# Mutational analysis of a minibinder designed against methylmalonyl-CoA epimerase

The target is methylmalonyl-CoA epimerase from Bacillales.

Target sequence: MNLQLFGPSAKLHHIGLAVNQIDSQYLDQEEITEDPIQRVKVGFVSIADASIELIQPLNDQSPIHNSLKKGNKFVHLCFEVDDIHESLSCAESHQFKVIQQPVPAAAFANRKIAWVYHREWGLFELLERDRTI

Starting binder sequence: NEEDDEGNKFISPKKLVKVLDKFIDKADTEDELEEMLDIIADAGEFFGLSDKDVKRLTKKVEKKLAQL

Co-folded model of the target and the binder:
């Protein structure tokens, strides 16, 4: 059964993992994007056909330090969607709460992202598909 | 720069606290309020809420639960 929680256009984009440090054997510095407001570094690798987003603290003031110190490995899924507002309405009809309304994200060339939460399934990211092609 | 929050992939702790405060204000049932405890724990850890903010939001939920 295919669950259309985010509408029919949704495709898996990446899996996010928090790490203490992005290993330089996997990514060069030019492949890493910095977010100075959230104080994280982000880089992408592939494991088989899955895209993995590695999320590292930028500095000592990064908000993810406490989770990493506790040994928590968090995973989030990101789904790419055609119309983020329609996908948010669809998610709400399936008991999701919208944590973050659509905002441009520098990590995705200012494509819009949103965060949603389901009590049983956890946190999900939605990414608006680039339609300029 | 404080106006650049919209360029970020992750919601800021300050904005998340405001979102969670609003959700708690709107919650009217025991089940909705108990859901808020789960959201505070999970989203709070993921987006890095301070222990002080987690405690305050949790107390707000518990106070509303007691008023039912």
């Amino acid at each position: 059964m295919n669950l259309q929680l985010f509408g029919p256009s949704a495709k898996l984009h990446h899996i996010g993992l928090a790490v203490n440090q992005i290993d330089s054997q996997y990514l060069d510095q030019e492949e890493i994007t910095e977010d100075p407001i959230q104080r994280v570094k982000v880089g992408f690798v592939s494991i088989a056909d899955a895209s993995i987003e590695l999320i590292q603290p930028l500095n000592d003031q990064s908000p993810i330090h406490n989770s990493l110190k506790k040994g928590n490995k968090f995973v989030h899924l990101c789904f790419e969607v055609d119309d983020i507002h329609e996908s948010l309405s669809c998610a709400e009809s399936h008991q999701f709460k919208v944590i973050q309304q659509p905002v441009p994200a520098a990590a995705f060339a200012n494509r819009k992202i949103a965060w949603v939460y389901h009590r049983e399934w956890g946190l999900f990211e939605l990414l608006e598909r680039d339609r300029t092609i | 720069n404080e106006e650049d929050d919209e360029g970020n992939k992750f919601i800021s702790p300050k904005k998340l606290v405001k979102v969670l405060d609003k959700f708690i204000d709107k919650a009217d049932t025991e089940d909705e309020l108990e859901e808020m405890l789960d959201i505070i724990a999970d989203a709070g850890e993921f987006f890095g809420l301070s222990d002080k903010d987690v405690k305050r939001l949790t107390k707000k939920v518990e106070k509303k639960l007691a008023q039912l």

All structures and binding effects described here are computed predictions, and none is an experimental measurement.

(1) The first mutant introduces Ile11Met and Asp42Ser into the starting design. Binder loop residue Ile11 rests against target Ile99 and Gln100, while Asp42, in binder helix 2, hydrogen-bonds to target Tyr117. The pair is predicted to be damaging. Both new side chains keep these contacts, and although binder Asp38 no longer packs against target Arg119, packing is gained elsewhere, so the cause is unclear.

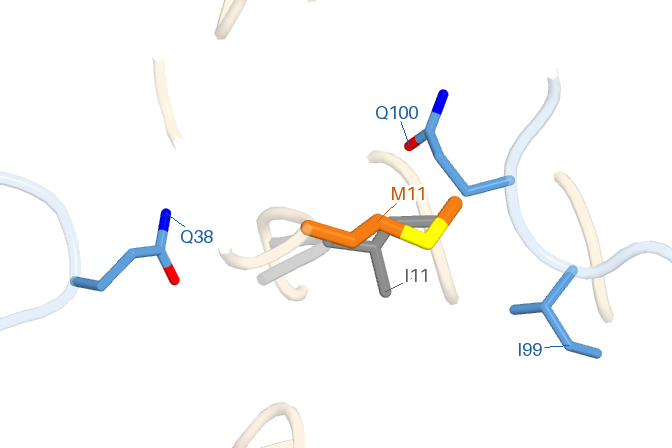
Ile11Met, with the old side chain in gray, the new one in orange and target Gln38, Ile99 and Gln100 in blue. Only one of the repeated predictions is pictured each time, with dashes for its possible hydrogen bonds; the description keeps to bonds found in a majority of the models.

(2) Asp4Glu alters a loop residue with no stable target contact, and Asp42Leu replaces the hydrogen-bond partner of target Tyr117. This mutant scores far below the starting design. Binder Glu4 remains unengaged, while Leu42 lies against target Phe74, Tyr117 and Leu123. The added hydrophobic contact probably does not make up for the lost hydrogen bond.

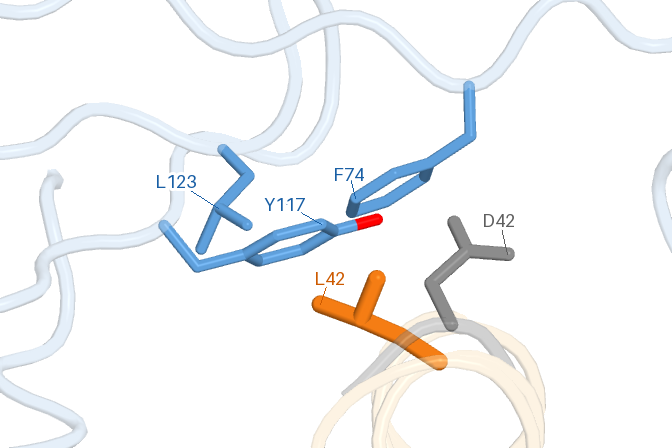
Asp42Leu with target Phe74, Tyr117 and Leu123, the old binder superimposed on the new pose.

(3) Glu35Asp and Phe46Met both fall in binder helix 2, where Glu35 touches target Arg119 and Phe46 sits among target Phe74, His76, Trp115 and Leu123. The calculation disfavors the combination. Methionine reaches the same residues as the ring but may fit this aromatic patch less closely. Binder Asp35 gains a salt bridge to target Arg119 as binder Asp38 loses its own, suggesting little net benefit there.

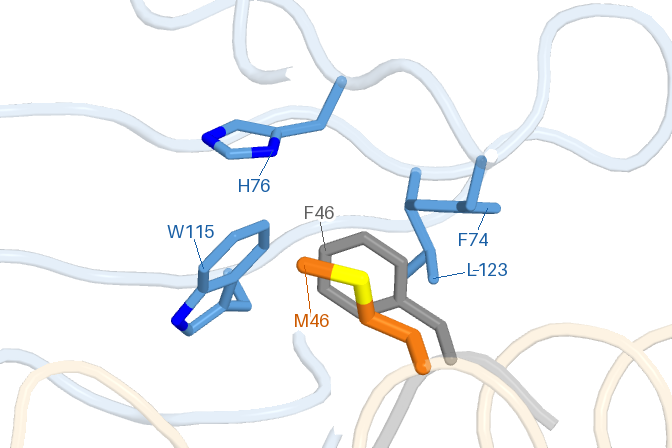
Phe46Met with target Phe74, His76, Trp115 and Leu123.

(4) Val19Lys replaces a helix 1 residue packed against target Ile99, and Glu34Arg reverses a helix 2 charge at the fringe of target Arg119. A weaker binder is expected. The lysine only grazes target Val98, Ile99 and Gln101, and the arginine stays peripheral. Lost hydrophobic packing and added positive charge near target Arg119 could both contribute.

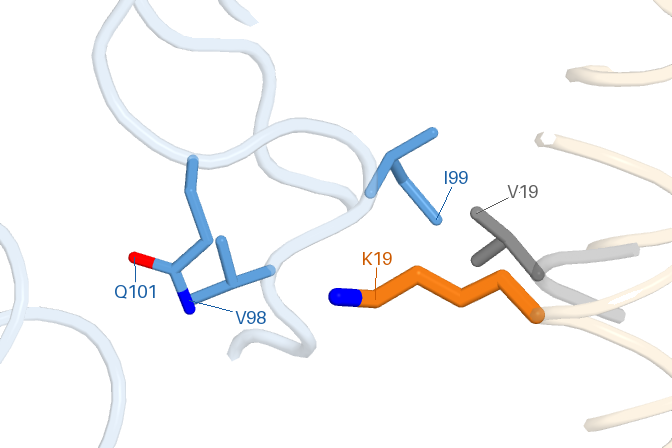
Val19Lys beside target Val98, Ile99 and Gln101.

(5) Asn8Leu changes a loop residue lying against target Ile37 and Gln38, and Phe46Pro removes the ring from the target's aromatic patch. Together they score below the starting design. Of the former partners, Leu8 keeps only target Ile37 and Pro46 only target Phe74. Proline covers much less surface than phenylalanine and, lacking a backbone NH, may also disturb helix 2.

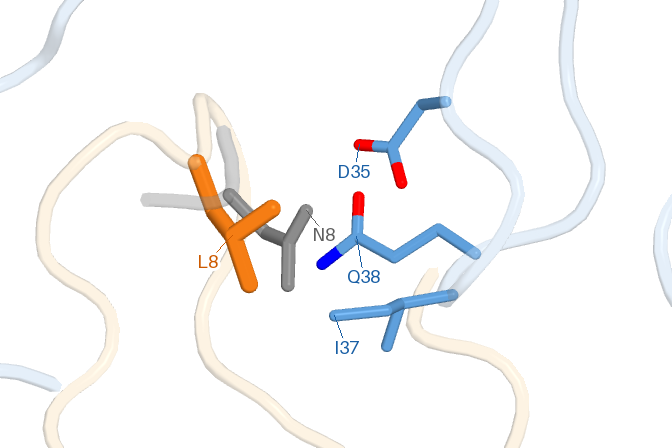
Asn8Leu near target Asp35, Ile37 and Gln38.

(6) Phe10Ile accompanies Phe46Arg. In the binder's loop, Phe10 contacts target Gln38, Ile55 and Trp115, sharing that tryptophan with binder Phe46. The mutations are predicted to be severely damaging. The binder cannot be placed reliably on the target, so no new contacts can be assigned. Removing both rings while bringing a charge to a largely nonpolar patch is a plausible cause.

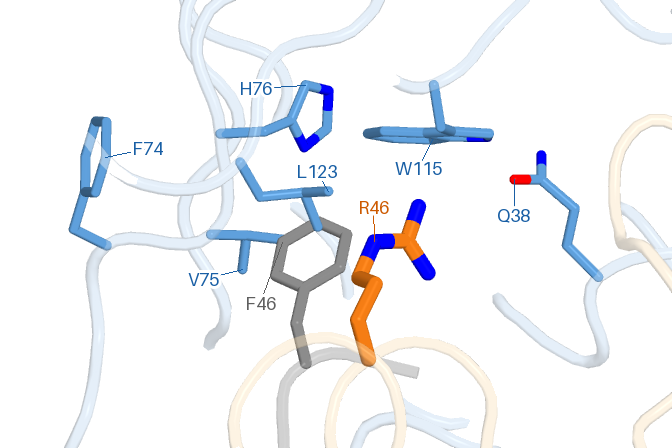
Phe46Arg with target Gln38, Phe74, Val75, His76, Trp115 and Leu123.

(7) Phe10Ile is next paired with Glu6Gly, at a loop position that only skims target Pro104. This mutant is expected to be a weaker binder than the starting design. Ile10 contacts target Pro63 and Ile64 in place of the ring's partners, and its backbone hydrogen bond to target Gln38 is gone. The smaller, branched side chain may anchor the loop poorly, and glycine may loosen it further.

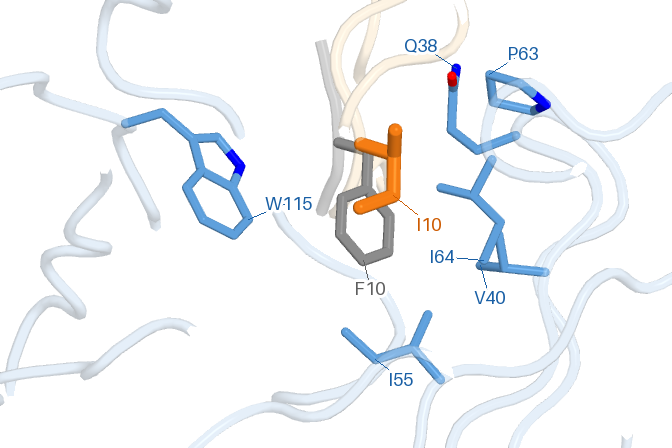
Phe10Ile with target Gln38, Val40, Ile55, Pro63, Ile64 and Trp115.

(8) Ser12Arg, at a loop position in marginal contact with target Gln38, is combined with Phe46Pro at the aromatic patch. The pair is disfavored by the calculation. Arg12 merely brushes target Ile37, and Pro46 packs against target Leu123 alone. As in mutant 5, reduced coverage of the patch is a likely cost.

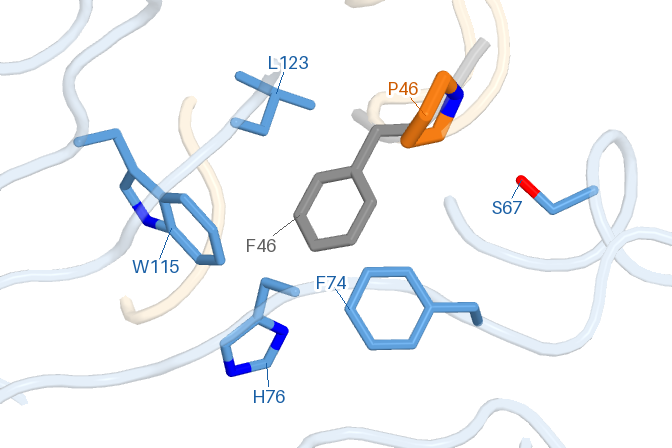
Phe46Pro with target Ser67, Phe74, His76, Trp115 and Leu123.

(9) Asn8Ala shortens the loop residue beside target Ile37 and Gln38, while Phe23Tyr adds a hydroxyl to a helix 1 ring resting on target Lys97. The combination is predicted to be advantageous and becomes the current lead. Ala8 stays against target Gln38, and Tyr23 keeps its packing while hydrogen-bonding to the backbone of target Val98. Binder Glu35 also gains a salt bridge to target Lys97, and binder Phe47 reaches target Ile99. A hydrogen bond added without giving up the ring may explain the gain, although neither mutation is tested alone.

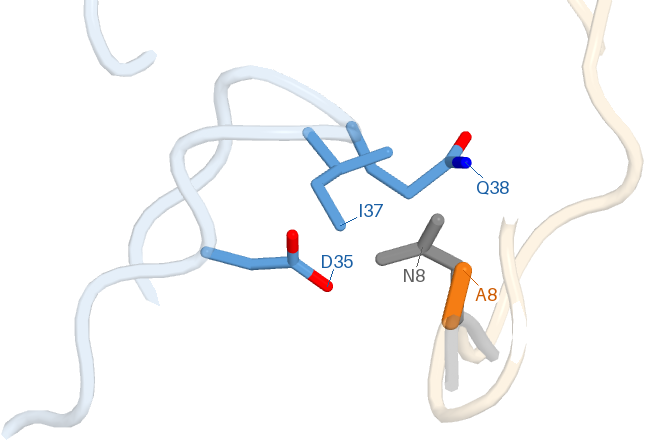
Asn8Ala near target Asp35, Ile37 and Gln38.

(10) Glu34Asp and Phe46Leu are made in the new lead, where binder Glu34 is marginal to target Arg119 and binder Phe46 contacts target Phe74, Trp115 and Leu123. The mutant scores far below the current lead. Asp34 remains peripheral, and Leu46 retains only target Leu123. Hydrophobicity alone therefore seems insufficient at position 46, where a broad ring can reach the target's aromatic residues.

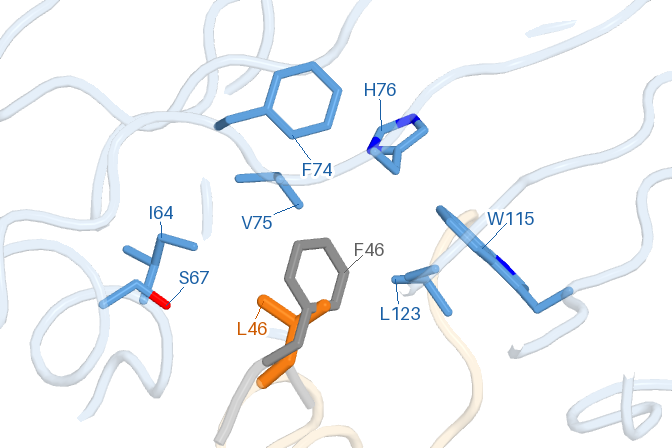
Phe46Leu with target Ile64, Ser67, Phe74, Val75, His76, Trp115 and Leu123.

(11) Val19Met enlarges a helix 1 residue now only lightly touching target Val98 and Ile99, and Ala43Trp enlarges a helix 2 residue near target Leu123. A much weaker binder is expected. Both new side chains pack against target Ile99, and the tryptophan also meets target Tyr117. These added contacts do not explain the result, though the extra bulk may crowd the interface or the binder's own helices.

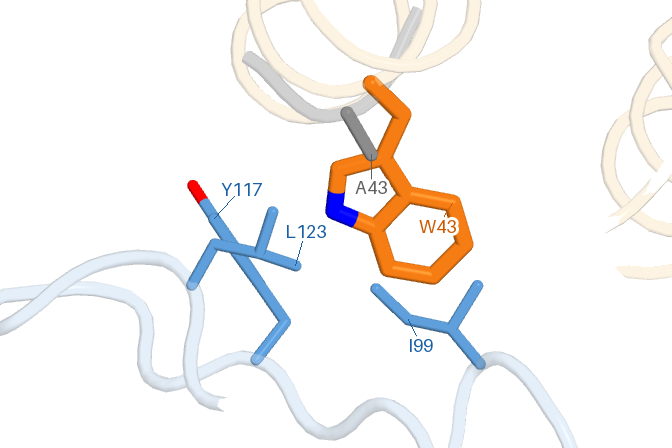
Ala43Trp with target Ile99, Tyr117 and Leu123.

(12) Val19Asn makes the same helix 1 position polar, and Glu35Gln neutralizes a residue that forms a salt bridge with target Lys97 and leans on target Arg119. The calculation strongly disfavors this mutant. Asn19 hydrogen-bonds to the backbone of target Ile99, but Gln35 has only glancing contact with target Gln95, Lys97 and Arg119. Losing the salt bridge and partly burying a polar amide at position 19 may outweigh the new bond.

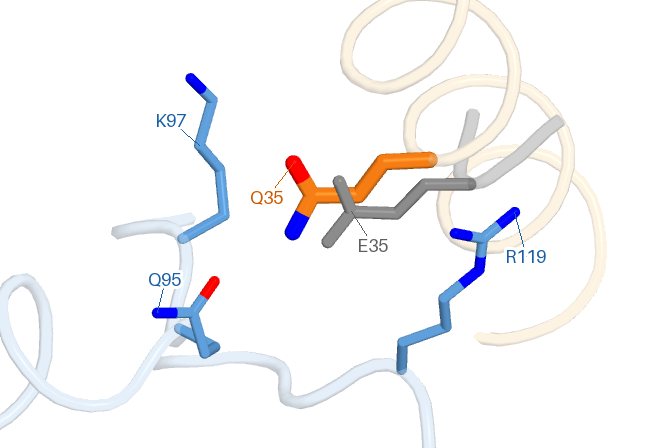
Glu35Gln with target Gln95, Lys97 and Arg119.

(13) Ala8Ser adds a hydroxyl to the loop residue touching target Gln38, and Ile39Met replaces a helix 2 residue set against target Lys97 and Tyr117. This mutant scores above the current lead, and both mutations are carried forward. Ser8 hydrogen-bonds to target Asp35 and contacts target Ile37, while Met39 extends its packing to target Ile99. Binder Lys9 gains a hydrogen bond to target His14 and contact with target Phe108, and binder Met36 meets target Lys97. A better-seated loop and methionine's longer, flexible reach could each contribute.

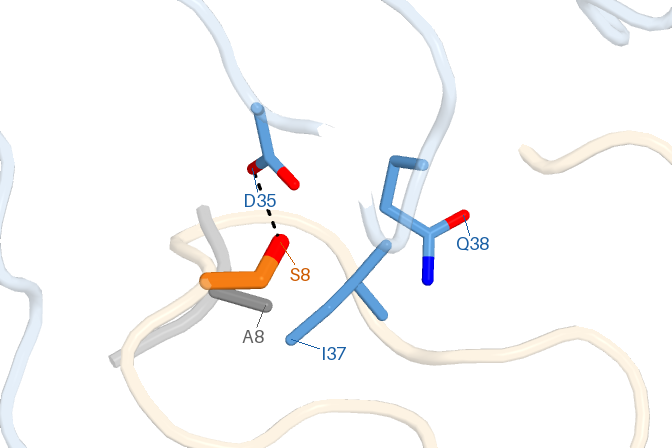
Ala8Ser near target Asp35, Ile37 and Gln38.

(14) Ser8Gly removes the side chain bonded to target Asp35, and Ser12Arg lengthens the loop residue at the edge of target Gln38. The pair is predicted to be damaging relative to the current lead. Arg12 now packs against target Ile37, but Gly8 loses the hydrogen bond, and binder Lys9 trades packing against target Phe108 and Ile113 for target Glu53. This suggests that Ser8 helps to position its neighbor.

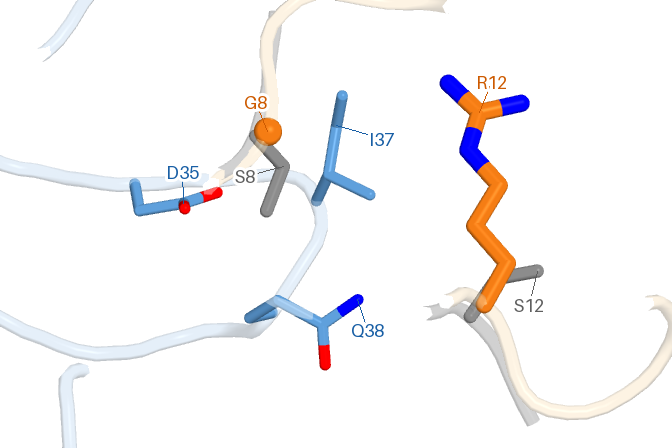
Ser8Gly and Ser12Arg with target Asp35, Ile37 and Gln38.

(15) Tyr23His and Asp42Asn replace the residues hydrogen-bonded to the target's Val98 backbone and Tyr117, respectively. They are predicted to be tolerated, scoring about level with the current lead, which is retained. Both replacements preserve their hydrogen bonds and packing, with some contacts rearranged elsewhere. Position 23 apparently accepts a smaller ring bearing a donor, and position 42 may not need a negative charge.

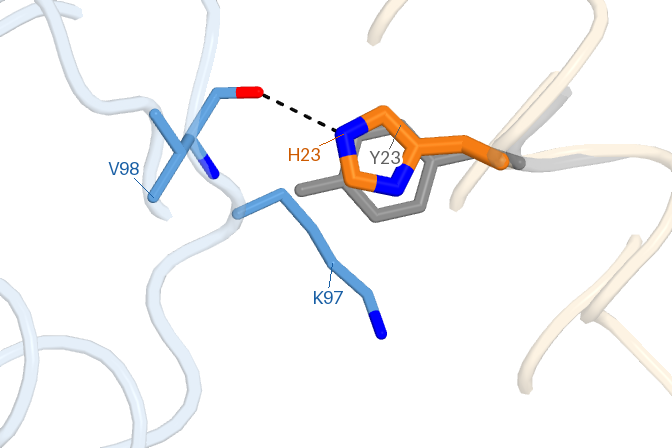
Tyr23His beside target Lys97 and Val98.

(16) Asp5Leu changes a loop residue in slight contact with target Ile37 and Gln100, and Leu16Ile changes a helix 1 residue that just reaches target Ile99. The result is expected to be a far weaker binder than the current lead. Leu5 and Ile16 settle against target Ile37 and Ile99, respectively, but binder Lys9 loses its hydrogen bonds to target His14 and Trp115 and its contact with target Phe108. The new packing may come at the expense of the loop's anchorage.

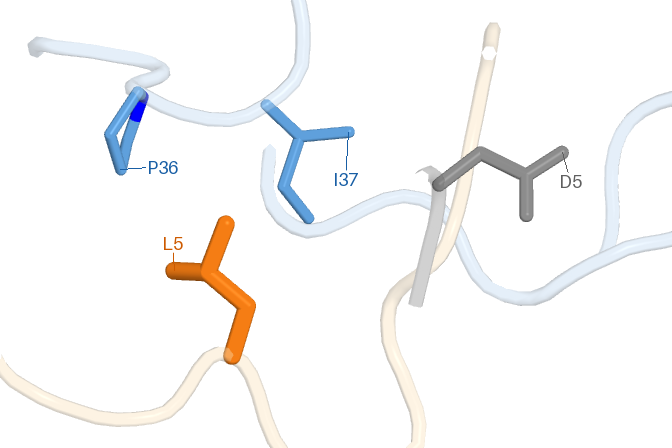
Asp5Leu with target Pro36 and Ile37, the old binder superimposed on the new pose.

(17) Ser8Asp replaces the hydroxyl bonded to target Asp35, and Tyr23Thr replaces the ring that engages target Lys97 and Val98. The combination is strongly disfavored by the calculation. Binder Asp8 puts a negative charge beside target Asp35, Thr23 makes no lasting target contact, and binder Lys9 loses target His14, Phe108 and Ile113. Charge repulsion and threonine's short reach are both probable liabilities.

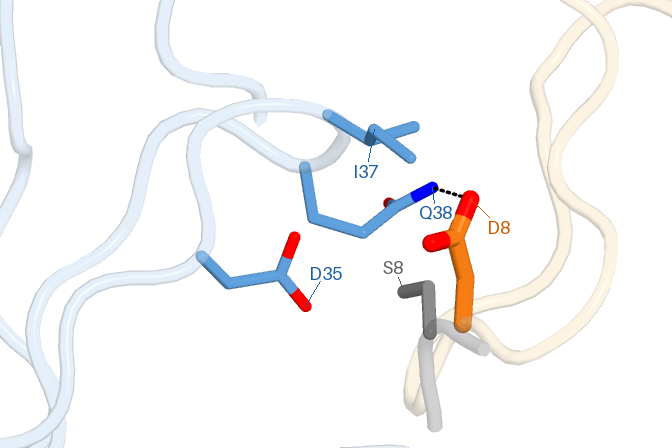
Ser8Asp near target Asp35, Ile37 and Gln38.

(18) Ser8Pro and Tyr23Trp again replace the hydrogen-bond partners of target Asp35 and Val98. This mutant scores far below the current lead. Trp23 preserves the tyrosine's packing and hydrogen bond, whereas Pro8 leaves target Asp35 and only grazes target Pro104 and Ile113. Binder Gly7 gains a backbone hydrogen bond to target Pro104. The contacts point to a reshaped loop as the cause, although a cost from tryptophan's bulk cannot be excluded.

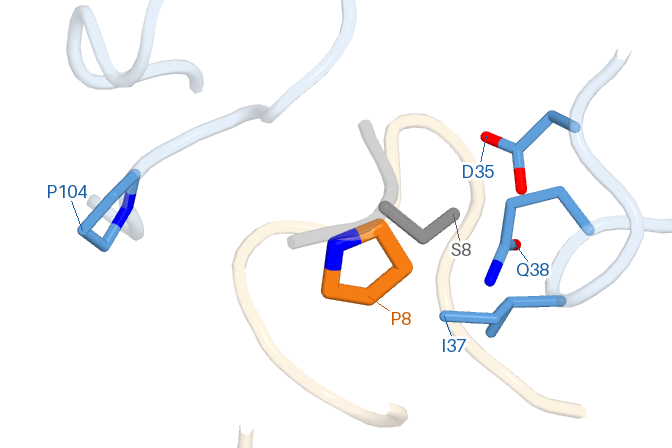
Ser8Pro with target Asp35, Ile37, Gln38 and Pro104.

The best design overall is mutant 13, which differs from the start by Asn8Ser, Phe23Tyr and Ile39Met. It scores far above the starting design, and its interface is predicted with confidence.

Final binder sequence: NEEDDEGSKFISPKKLVKVLDKYIDKADTEDELEEMLDMIADAGEFFGLSDKDVKRLTKKVEKKLAQL

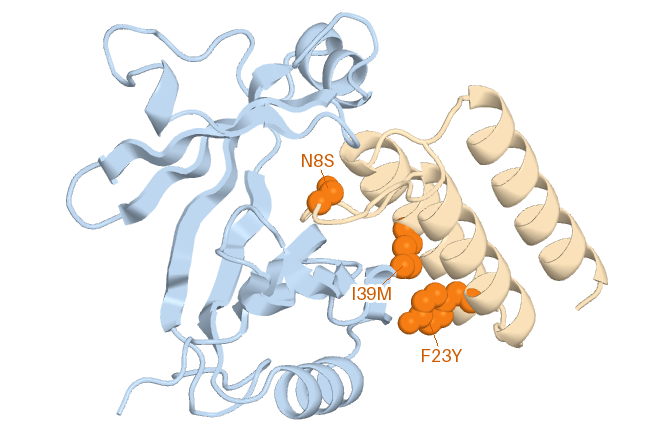
The final complex, with the target in pale blue, the binder in pale orange and side chains that differ from the start as orange spheres.

The predictions favor a binder that engages this target through an anchored loop and two helices, though the paired mutations make each single-position preference an inference. In the loop, position 8 is best served by a small hydrogen-bond donor, serine, facing target Asp35. Binder Lys9, never itself mutated, supplies a positive charge to target Glu53 and Glu125. A ring at position 10 covers target Val40, Ile55 and Trp115, and isoleucine at position 11 sits against target Ile99 and Gln100.

On the helices, the calculation favors a ring with a hydrogen-bond donor at position 23, tyrosine or histidine, to lie on target Lys97 and reach the Val98 backbone. It also favors glutamate at 35 opposite target Lys97, methionine at 39 across target Lys97, Ile99 and Tyr117, and aspartate or asparagine at 42 for target Tyr117. Binder Asp31 and Asp38 pair with target Arg119. Phenylalanine at 46, alongside binder Phe47, covers the hydrophobic surface around target Trp115 and Leu123, and every mutant that replaces it is disfavored.

The predictions argue against removing the rings at positions 10, 23 and 46, placing an acid, glycine or proline at 8, neutralizing 35, putting leucine at 42, or adding bulk at 19 and 43 together. Extra hydrophobic contact is not favored when it displaces the hydrogen bonds already holding the interface.